# Substitutions in a minibinder against a DUF2513 domain-containing protein

The binder covers a largely helical surface on a DUF2513 domain-containing protein from Hyphomicrobiales, where nonpolar side chains on the target's last helix lie beside more polar ones. The starting design is a 76-residue minibinder that meets this surface with its second and third helices and the loop between them. All structures and outcomes here are computed predictions, and no binding was measured.

Target sequence: MLPNPVDVAIRVARVKVSHLEGREDDMKRDMEVVRKVLKAIQDRADAKPVYLEIDGIEDDVVALHVALLHEAGYIRGIAFTTLSDQFARIAVQDLTWQGHEFAGALLTDDGTWQKVKTAFGPEKLATAPLKMIENVTTQALTAWAIKQIGL

Starting design: SLERAVERAMRGLSRAERRAFRSIHRRLLRAVAEAGVELTRSITLHNARAARRLVLKQRERALRENGGGAYARAAQ

Structure prediction before any mutation:
Amino acid sequence: MLPNPVDVAIRVARVKVSHLEGREDDMKRDMEVVRKVLKAIQDRADAKPVYLEIDGIEDDVVALHVALLHEAGYIRGIAFTTLSDQFARIAVQDLTWQGHEFAGALLTDDGTWQKVKTAFGPEKLATAPLKMIENVTTQALTAWAIKQIGL
Amino acid sequence: SLERAVERAMRGLSRAERRAFRSIHRRLLRAVAEAGVELTRSITLHNARAARRLVLKQRERALRENGGGAYARAAQ
């Protein structure tokens, strides 16, 4: 029995819709990508300017998050902007002083991070001021630490 | 400076309370560090403020038990 053209078209449409939904999510601010970018920079052996690459993440997604963190004052780097670019491309060097403070808070243990994600919910986590997320994460970590010492 | 900010968190504490503060603060920071988290300025200060709150809670509890706790316990 040969597949009819309608069944094939439906199958293709389902794949196309799923693909579009994934692309739309990839271009929003994603705090898991932010965490991976911060970790990758923190783990670098030197500060030679490079366009950061993260295995498993599209280069444009990484570049967008680097640009967001650079605009927030957390990343030191060399900005390259041409008339054809929609956002600055940053050759990353290292974290600023403020970036180290932010990374220290944000790169907390998985349990604390899950509590932070729950407290914000996905919509707020994608849009809330980065400083607010930093403050909430630090407070959650302290609350956890109090429990660890039995107080 | 960080040292001054931690010192300000001990303002108005007795000598014994300052000892308790330093012990609690150190224990909090050790727990954070053992979880693999970097001890930044912000984390150090948040935990200092928490240590202060815990010491003041201990003070309040001690005052209740010595000055008024008997009345409250009898009512319960």

Each variant is built on and compared with the best design so far, called the reference. Residues numbered up to 76 below are the binder's, and all higher numbers are the target's.

## Alanine 31 to lysine

Ala31, in the binder's second helix, rests against target Ala145. The lysine variant is on a par with the reference in silico and is not kept. Lys31 reaches Trp144, Gln148 and Ile149, so the site appears to have room for a long side chain without rewarding it.

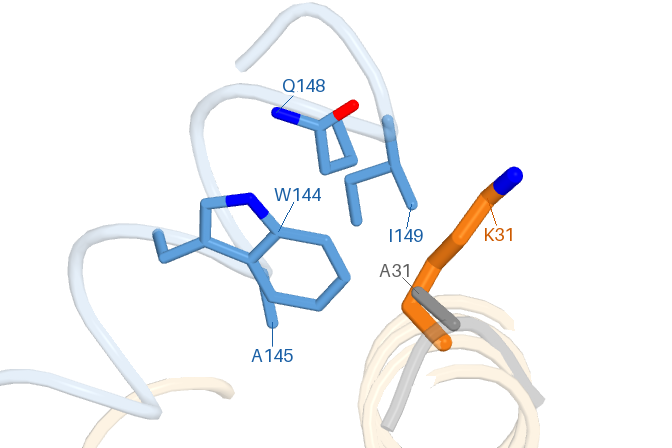
Alanine 31 to lysine near Trp144, Ala145, Gln148 and Ile149, with the old side chain gray, the new one orange and target residues blue. In every panel, a dashed line is a polar contact in that particular model; only those that persist from model to model count as bonds in the text.

## Alanine 35 to arginine and serine 42 to asparagine

Ala35, in the second helix, touches target Trp144, while Ser42, in the third, hydrogen-bonds through its backbone to Glu101. This variant outperforms the reference in silico and replaces it.

Arg35 stays against Trp144 and forms a salt bridge with Asp109. Asn42 keeps the backbone bond and adds a hydrogen bond to Glu134. Nearby, Ala31 gains contact with Trp144, and Thr40 bonds to Glu101. Both new side chains suit the target's acidic groups, so either or both may be responsible.

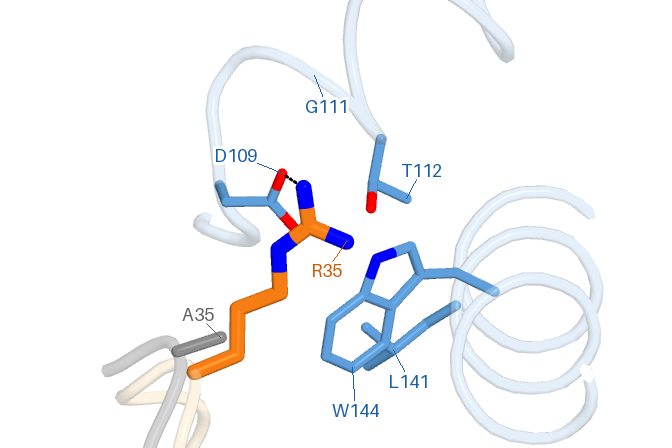
Alanine 35 to arginine, with target Asp109, Thr112 and Trp144.

## Leucine 28 to glutamate

From the second helix, Leu28 sits against target Ala145, Ile146 and Ile149. With glutamate here, the design underperforms in silico and is dropped. The binder adopts a different pose, in which Glu28 only grazes Leu83. Burying a carboxylate on the original nonpolar patch is probably too costly.

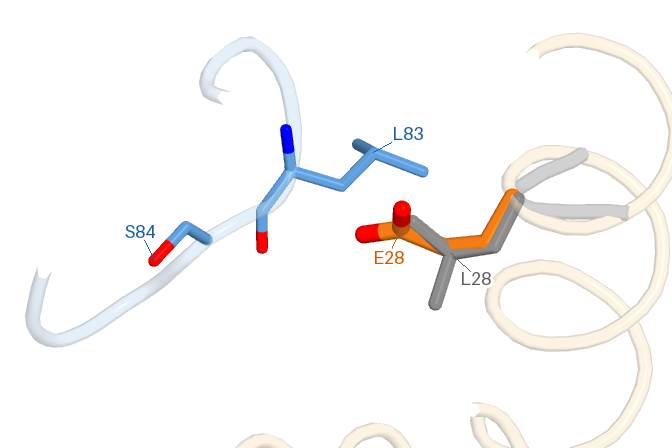
Leucine 28 to glutamate in superimposed designs, with target Leu83 and Ser84.

## Arginine 27 to proline and isoleucine 43 to valine

Arg27, in the second helix, lies against target Ile149 and hydrogen-bonds to its backbone. Ile43, in the third, lightly touches Gly104, Ala105, Thr138 and Leu141. In silico the pair underperforms by a wide margin and is discarded.

Pro27 meets Ile149 without the hydrogen bond, and Val43 only brushes Thr138. Thr40 and Asn42 lose their bonds to Glu101. Proline may distort the helix, though the smaller valine could also contribute.

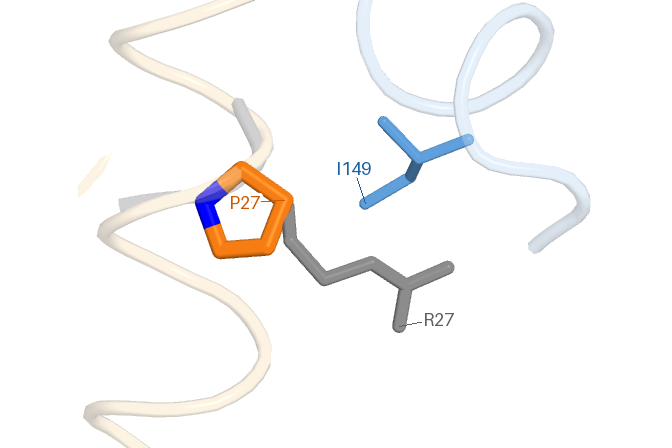
Arginine 27 to proline, beside target Ile149.

## Isoleucine 43 to glutamate and leucine 54 to phenylalanine

Both positions lie in the third helix, where Ile43 skims the target around Ala105 and Leu141, and Leu54 contacts Ile146. The variant underperforms severely in silico, so the reference stands. No reliable binding arrangement is predicted, leaving no contacts to interpret. A charge in mostly nonpolar surroundings and a bulky ring near Ile146 are both plausible liabilities.

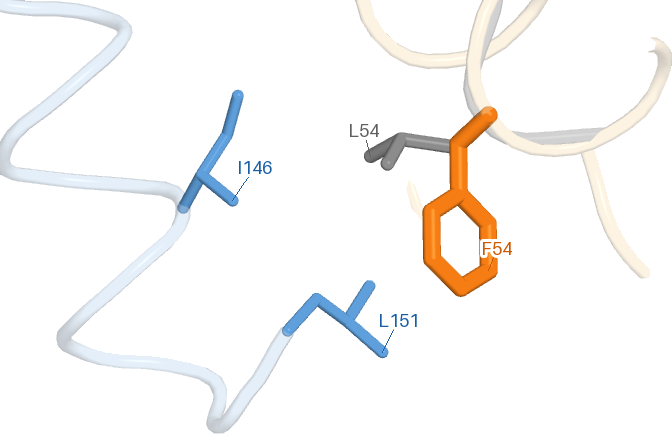
Leucine 54 to phenylalanine, overlaid on the reference pose with target Ile146 and Leu151.

## Arginine 27 to leucine and threonine 40 to serine

Arg27 bonds to the backbone of target Ile149, and Thr40, in the loop, touches and hydrogen-bonds to Glu101. Together the substitutions greatly underperform the reference in silico, and neither is kept.

The binder shifts, and neither new residue holds a stable contact. Ala31 leaves Trp144, Val32 leaves Leu141, and Asn42 loses its backbone bond to Glu101. Giving up hydrogen bonds at separate parts of the interface may loosen the whole arrangement.

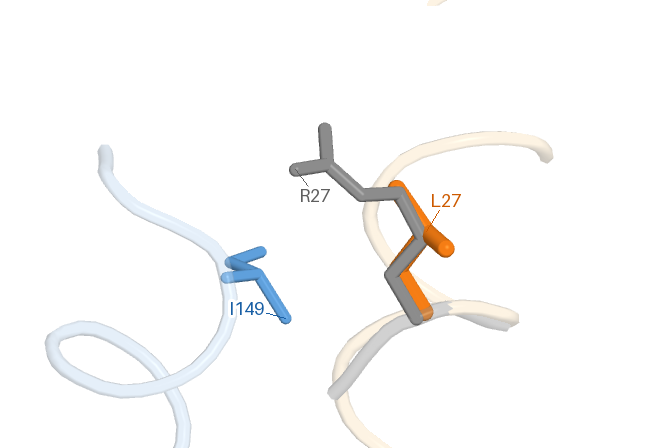
Arginine 27 to leucine, near target Ile149.

## Glutamate 38 to arginine

Glu38 lies in the loop and has no consistent contact with the target. Arginine here outperforms the reference in silico and is carried forward. Arg38 has no consistent contact in this model either, so contacts do not explain the gain. Removing a negative charge may ease long-range repulsion from target residues such as Glu101 and Asp109.

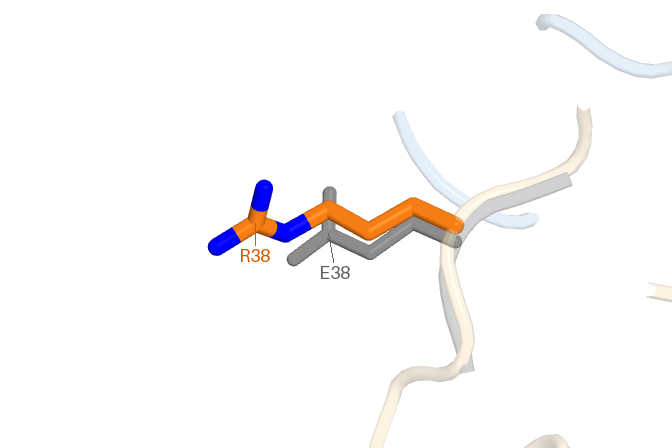
Glutamate 38 to arginine, with no target residue close enough to be drawn.

## Threonine 40 to aspartate and arginine 41 to methionine

Thr40 contacts target Gly104 and hydrogen-bonds to Glu101, which also bonds to the backbone of Arg41 at the start of the third helix. The variant is rejected, as it underperforms heavily in silico.

Asp40 merely grazes His100, Glu101 and Gly104, and Met41 grazes Trp97. Positions 40, 41 and 42 all lose their bonds to Glu101. Repulsion between aspartate and this glutamate is a likely cause, although the loss of arginine's charge may add to it.

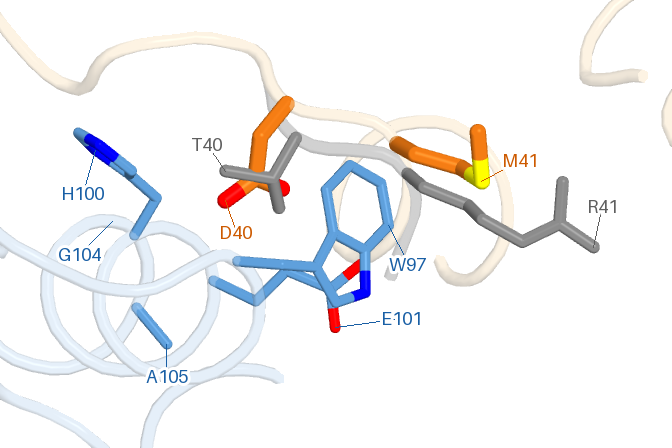
Threonine 40 to aspartate and arginine 41 to methionine, with target Trp97, His100, Glu101 and Gly104.

## Threonine 40 to serine and isoleucine 43 to leucine

Thr40 lies against target Glu101 and Gly104, while Ile43 makes light contacts that include Leu141. These conservative substitutions underperform in silico and are set aside.

Ser40 touches Glu101 but loses the hydrogen bond and the Gly104 contact. Leu43 settles against Leu141, while Ala31 loses Trp144 and Asn47 no longer rests against Thr142. The fit here seems sensitive to small differences in shape.

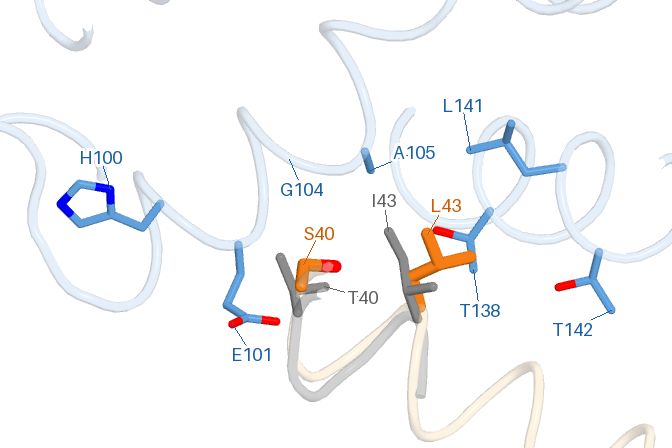
Threonine 40 to serine and isoleucine 43 to leucine, with target Glu101, Gly104 and Leu141.

## Valine 32 to alanine and isoleucine 43 to arginine

Val32, in the second helix, contacts target Leu141, which Ile43 also brushes. In silico this combination underperforms by a large margin and goes no further. The binder takes another pose, with Ala32 lacking a stable contact and Arg43 just reaching Ile149. Less nonpolar cover on Leu141 and a long charged side chain beside it could each displace the binder.

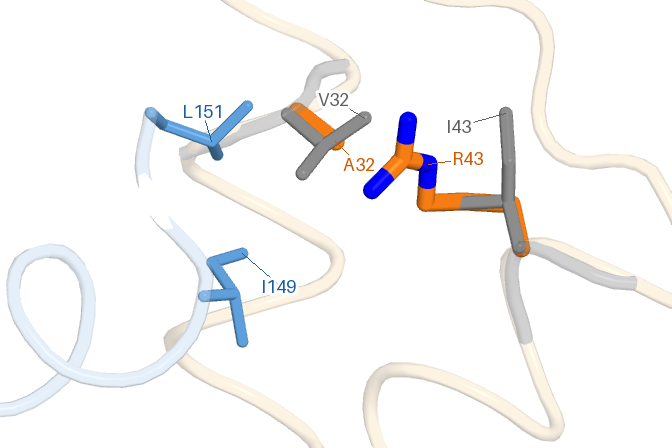
Valine 32 to alanine and isoleucine 43 to arginine in superimposed designs, with target Ile149 and Leu151.

## Arginine 41 to histidine and histidine 46 to tyrosine

Arg41 bonds through its backbone to target Glu101. Further along the third helix, His46 contacts Thr138, Gln139 and Thr142 and hydrogen-bonds to the last. The variant outperforms the reference in silico and takes its place.

His41 keeps the backbone bond and adds contact with Trp97. Tyr46 covers the same residues as the histidine did, without the hydrogen bond, and Thr40 loses its bond to Glu101. Better ring packing at either site may outweigh these losses.

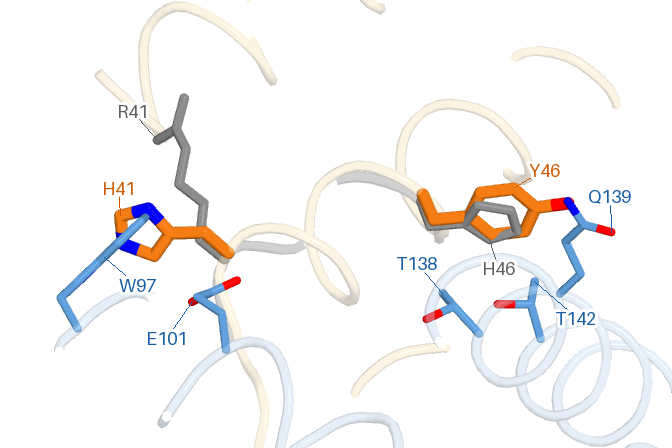
Arginine 41 to histidine and histidine 46 to tyrosine, with target Trp97, Glu101, Thr138, Gln139 and Thr142.

## Alanine 31 to glutamine and arginine 35 to alanine

Ala31 touches target Trp144 and Ala145. Arg35 lies on Trp144, pairs with Asp109 and, in this reference, hydrogen-bonds to Thr112. The design underperforms in silico and is not retained.

Gln31 extends to Gln148 and Ile149, whereas Ala35 keeps only Trp144. Since lysine is tolerated at position 31, the loss of arginine's polar interactions is the likelier cause.

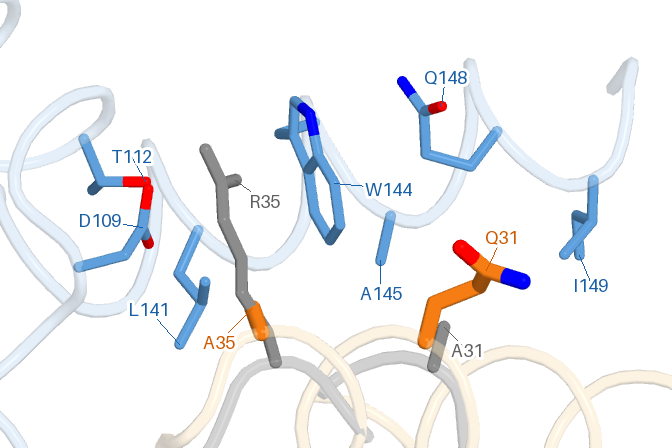
Alanine 31 to glutamine and arginine 35 to alanine, with target Asp109, Thr112, Trp144 and Gln148.

## Alanine 31 to methionine and arginine 38 to methionine

Ala31 rests on target Trp144 and Ala145, and Arg38 now hydrogen-bonds to His100. In silico the variant roughly matches the reference, which stays in place.

Met31 adds Gln148 and Ile149, while Met38 holds no lasting contact. The effects may cancel, or both may be small. The latter would suggest that removing glutamate from position 38 matters more than having arginine there.

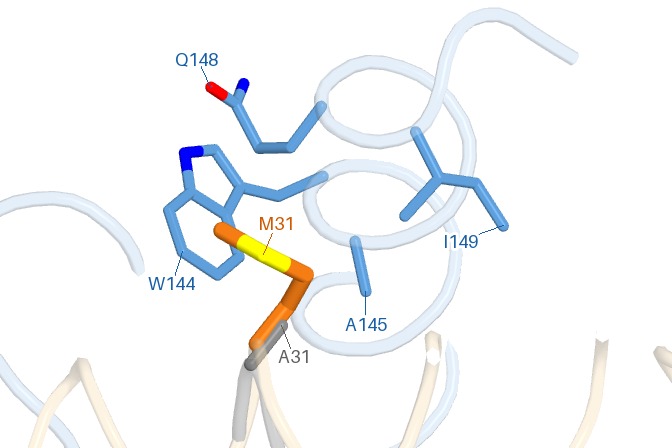
Alanine 31 to methionine, with target Trp144, Ala145, Gln148 and Ile149.

## Leucine 28 to alanine and tyrosine 46 to phenylalanine

Leu28 covers target Ala145, Ile146 and Ile149, and Tyr46 covers Thr138, Gln139 and Thr142. The resulting design underperforms in silico, leaving the reference unchanged.

Ala28 scarcely reaches the leucine's partners, and Phe46 trades Thr142 for Asn135. Ile43 gains contact with Leu141 and Ala50 with Ile146, but Val37 loses Thr108 and Asn42 loses its bond to Glu134. An underfilled nonpolar patch is a likely cause, though the missing tyrosine hydroxyl may also matter.

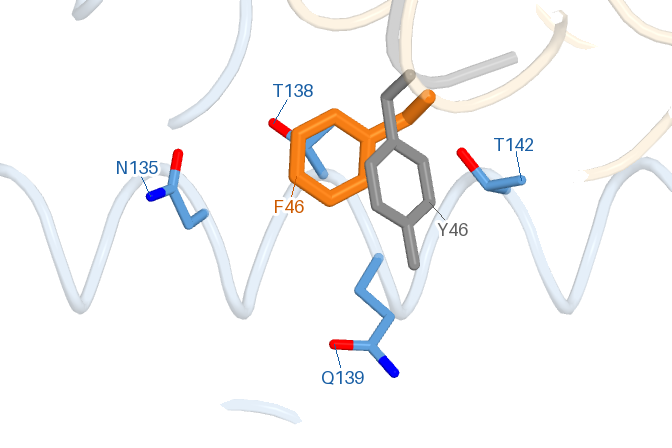
Tyrosine 46 to phenylalanine, with target Asn135, Thr138, Gln139 and Thr142.

## Valine 37 to alanine and histidine 41 to arginine

Val37, in the loop, contacts target Thr108 and Leu141, while His41 touches Trp97 and bonds to Glu101. The pair underperforms the reference in silico and is dropped.

Ala37 retains only Leu141, and Arg41 keeps the backbone bond but loses Trp97. Thr40 regains its bond to Glu101 and Ile43 settles on Ala105, apparently too little to offset the lost packing.

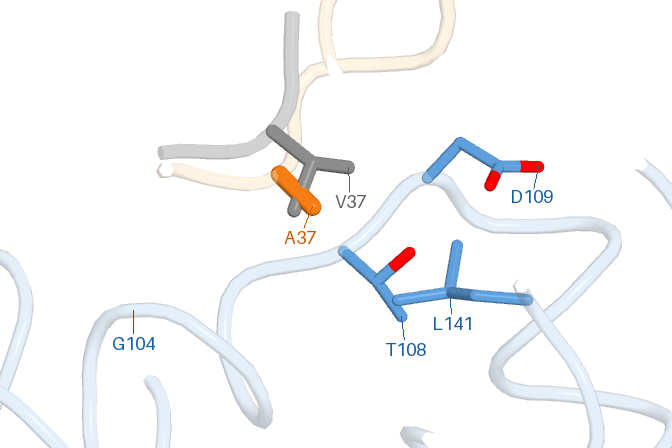
Valine 37 to alanine, with target Gly104, Thr108, Asp109 and Leu141.

## Arginine 35 to glutamate and asparagine 47 to glutamate

Arg35 engages target Asp109, Thr112 and Trp144, and Asn47, in the third helix, touches and hydrogen-bonds to Thr142. With both glutamates, the design underperforms sharply in silico and is discarded.

Glu47 preserves the Thr142 interactions, but Glu35, still on Trp144, puts a negative charge next to Asp109. Thr40 and Asn42 engage Glu101 more closely while losing Gly104 and Glu134, respectively. Exchanging a salt bridge for repulsion probably accounts for much of the decline.

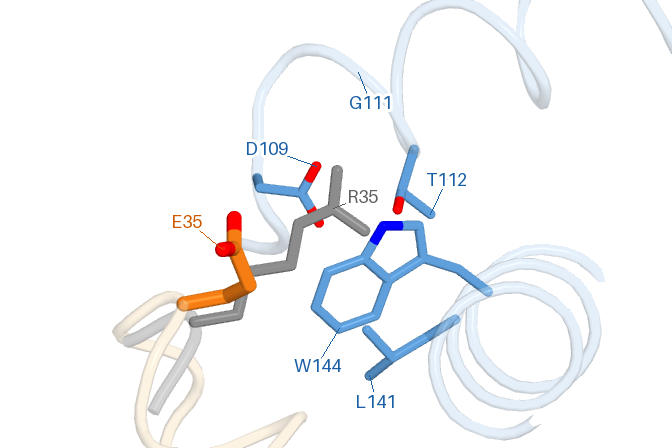
Arginine 35 to glutamate, with target Asp109, Thr112 and Trp144.

## Alanine 31 to valine and asparagine 47 to threonine

Ala31 contacts target Trp144 and Ala145, and Asn47 bonds to Thr142. In silico this variant underperforms, and the reference is retained.

Val31 adds Gln148 and Ile149, but Thr47 only brushes Thr142. His41 gains a hydrogen bond to Glu101 and Ile43 meets Leu141, while Arg35 loses Thr112 and Tyr46 loses Thr142. Threonine may be too short to replace asparagine, and both new residues are β-branched, which helices tend to disfavor.

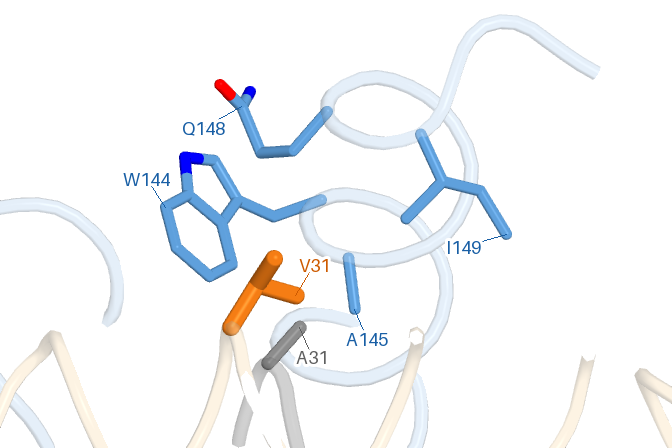
Alanine 31 to valine, with target Trp144, Ala145, Gln148 and Ile149.

## The best design and what the target favors

The best design carries Arg35, Arg38, His41, Asn42 and Tyr46. It far outperforms the starting design in silico, and its interface is predicted with confidence.

Final design: SLERAVERAMRGLSRAERRAFRSIHRRLLRAVAERGVRLTHNITLYNARAARRLVLKQRERALRENGGGAYARAAQ

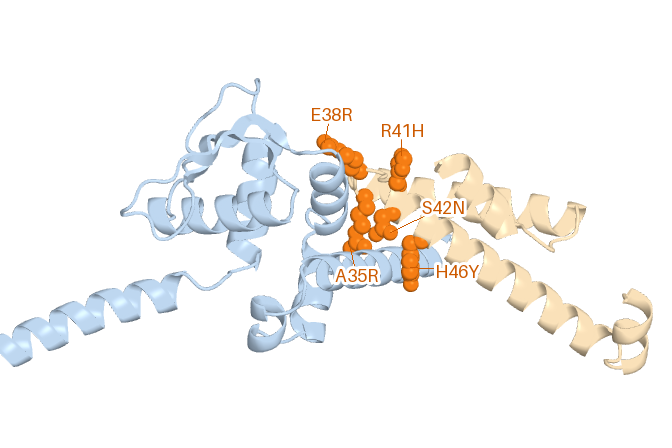
The whole final complex, with the target pale blue, the binder pale orange and side chains that differ from the start shown as orange spheres.

The predictions favor nonpolar cover along the target's last helix and the residues just beyond it. Binder Leu28 sits on Ala145, Ile146 and Ile149, Val32 and Val37 on Leu141, and Ile24 and Leu54 on Leu151. Ile43 makes only light contact, yet every variant that replaces it underperforms, always with a second substitution present. Position 31 accepts lysine or methionine with no evident gain.

Around this core, the models favor polar partners: arginine at 35 for Asp109 and Thr112, arginine at 27 for the Ile149 backbone, and asparagines at 42 and 47 for Glu134 and Thr142. Thr40 fits against Glu101 and Gly104, helping the backbone of positions 41 and 42 face Glu101. Rings appear to suit position 41, against Trp97, and position 46, against Thr138, Gln139 and Thr142. Most of these preferences come from paired substitutions, so individual contributions remain uncertain.

The predictions argue against charge at positions 28 and 43, smaller side chains in the nonpolar core, and proline in the second helix. They also disfavor acidic residues at 35, 38 and 40, on the part of the binder nearest the target's Asp109 and Glu101.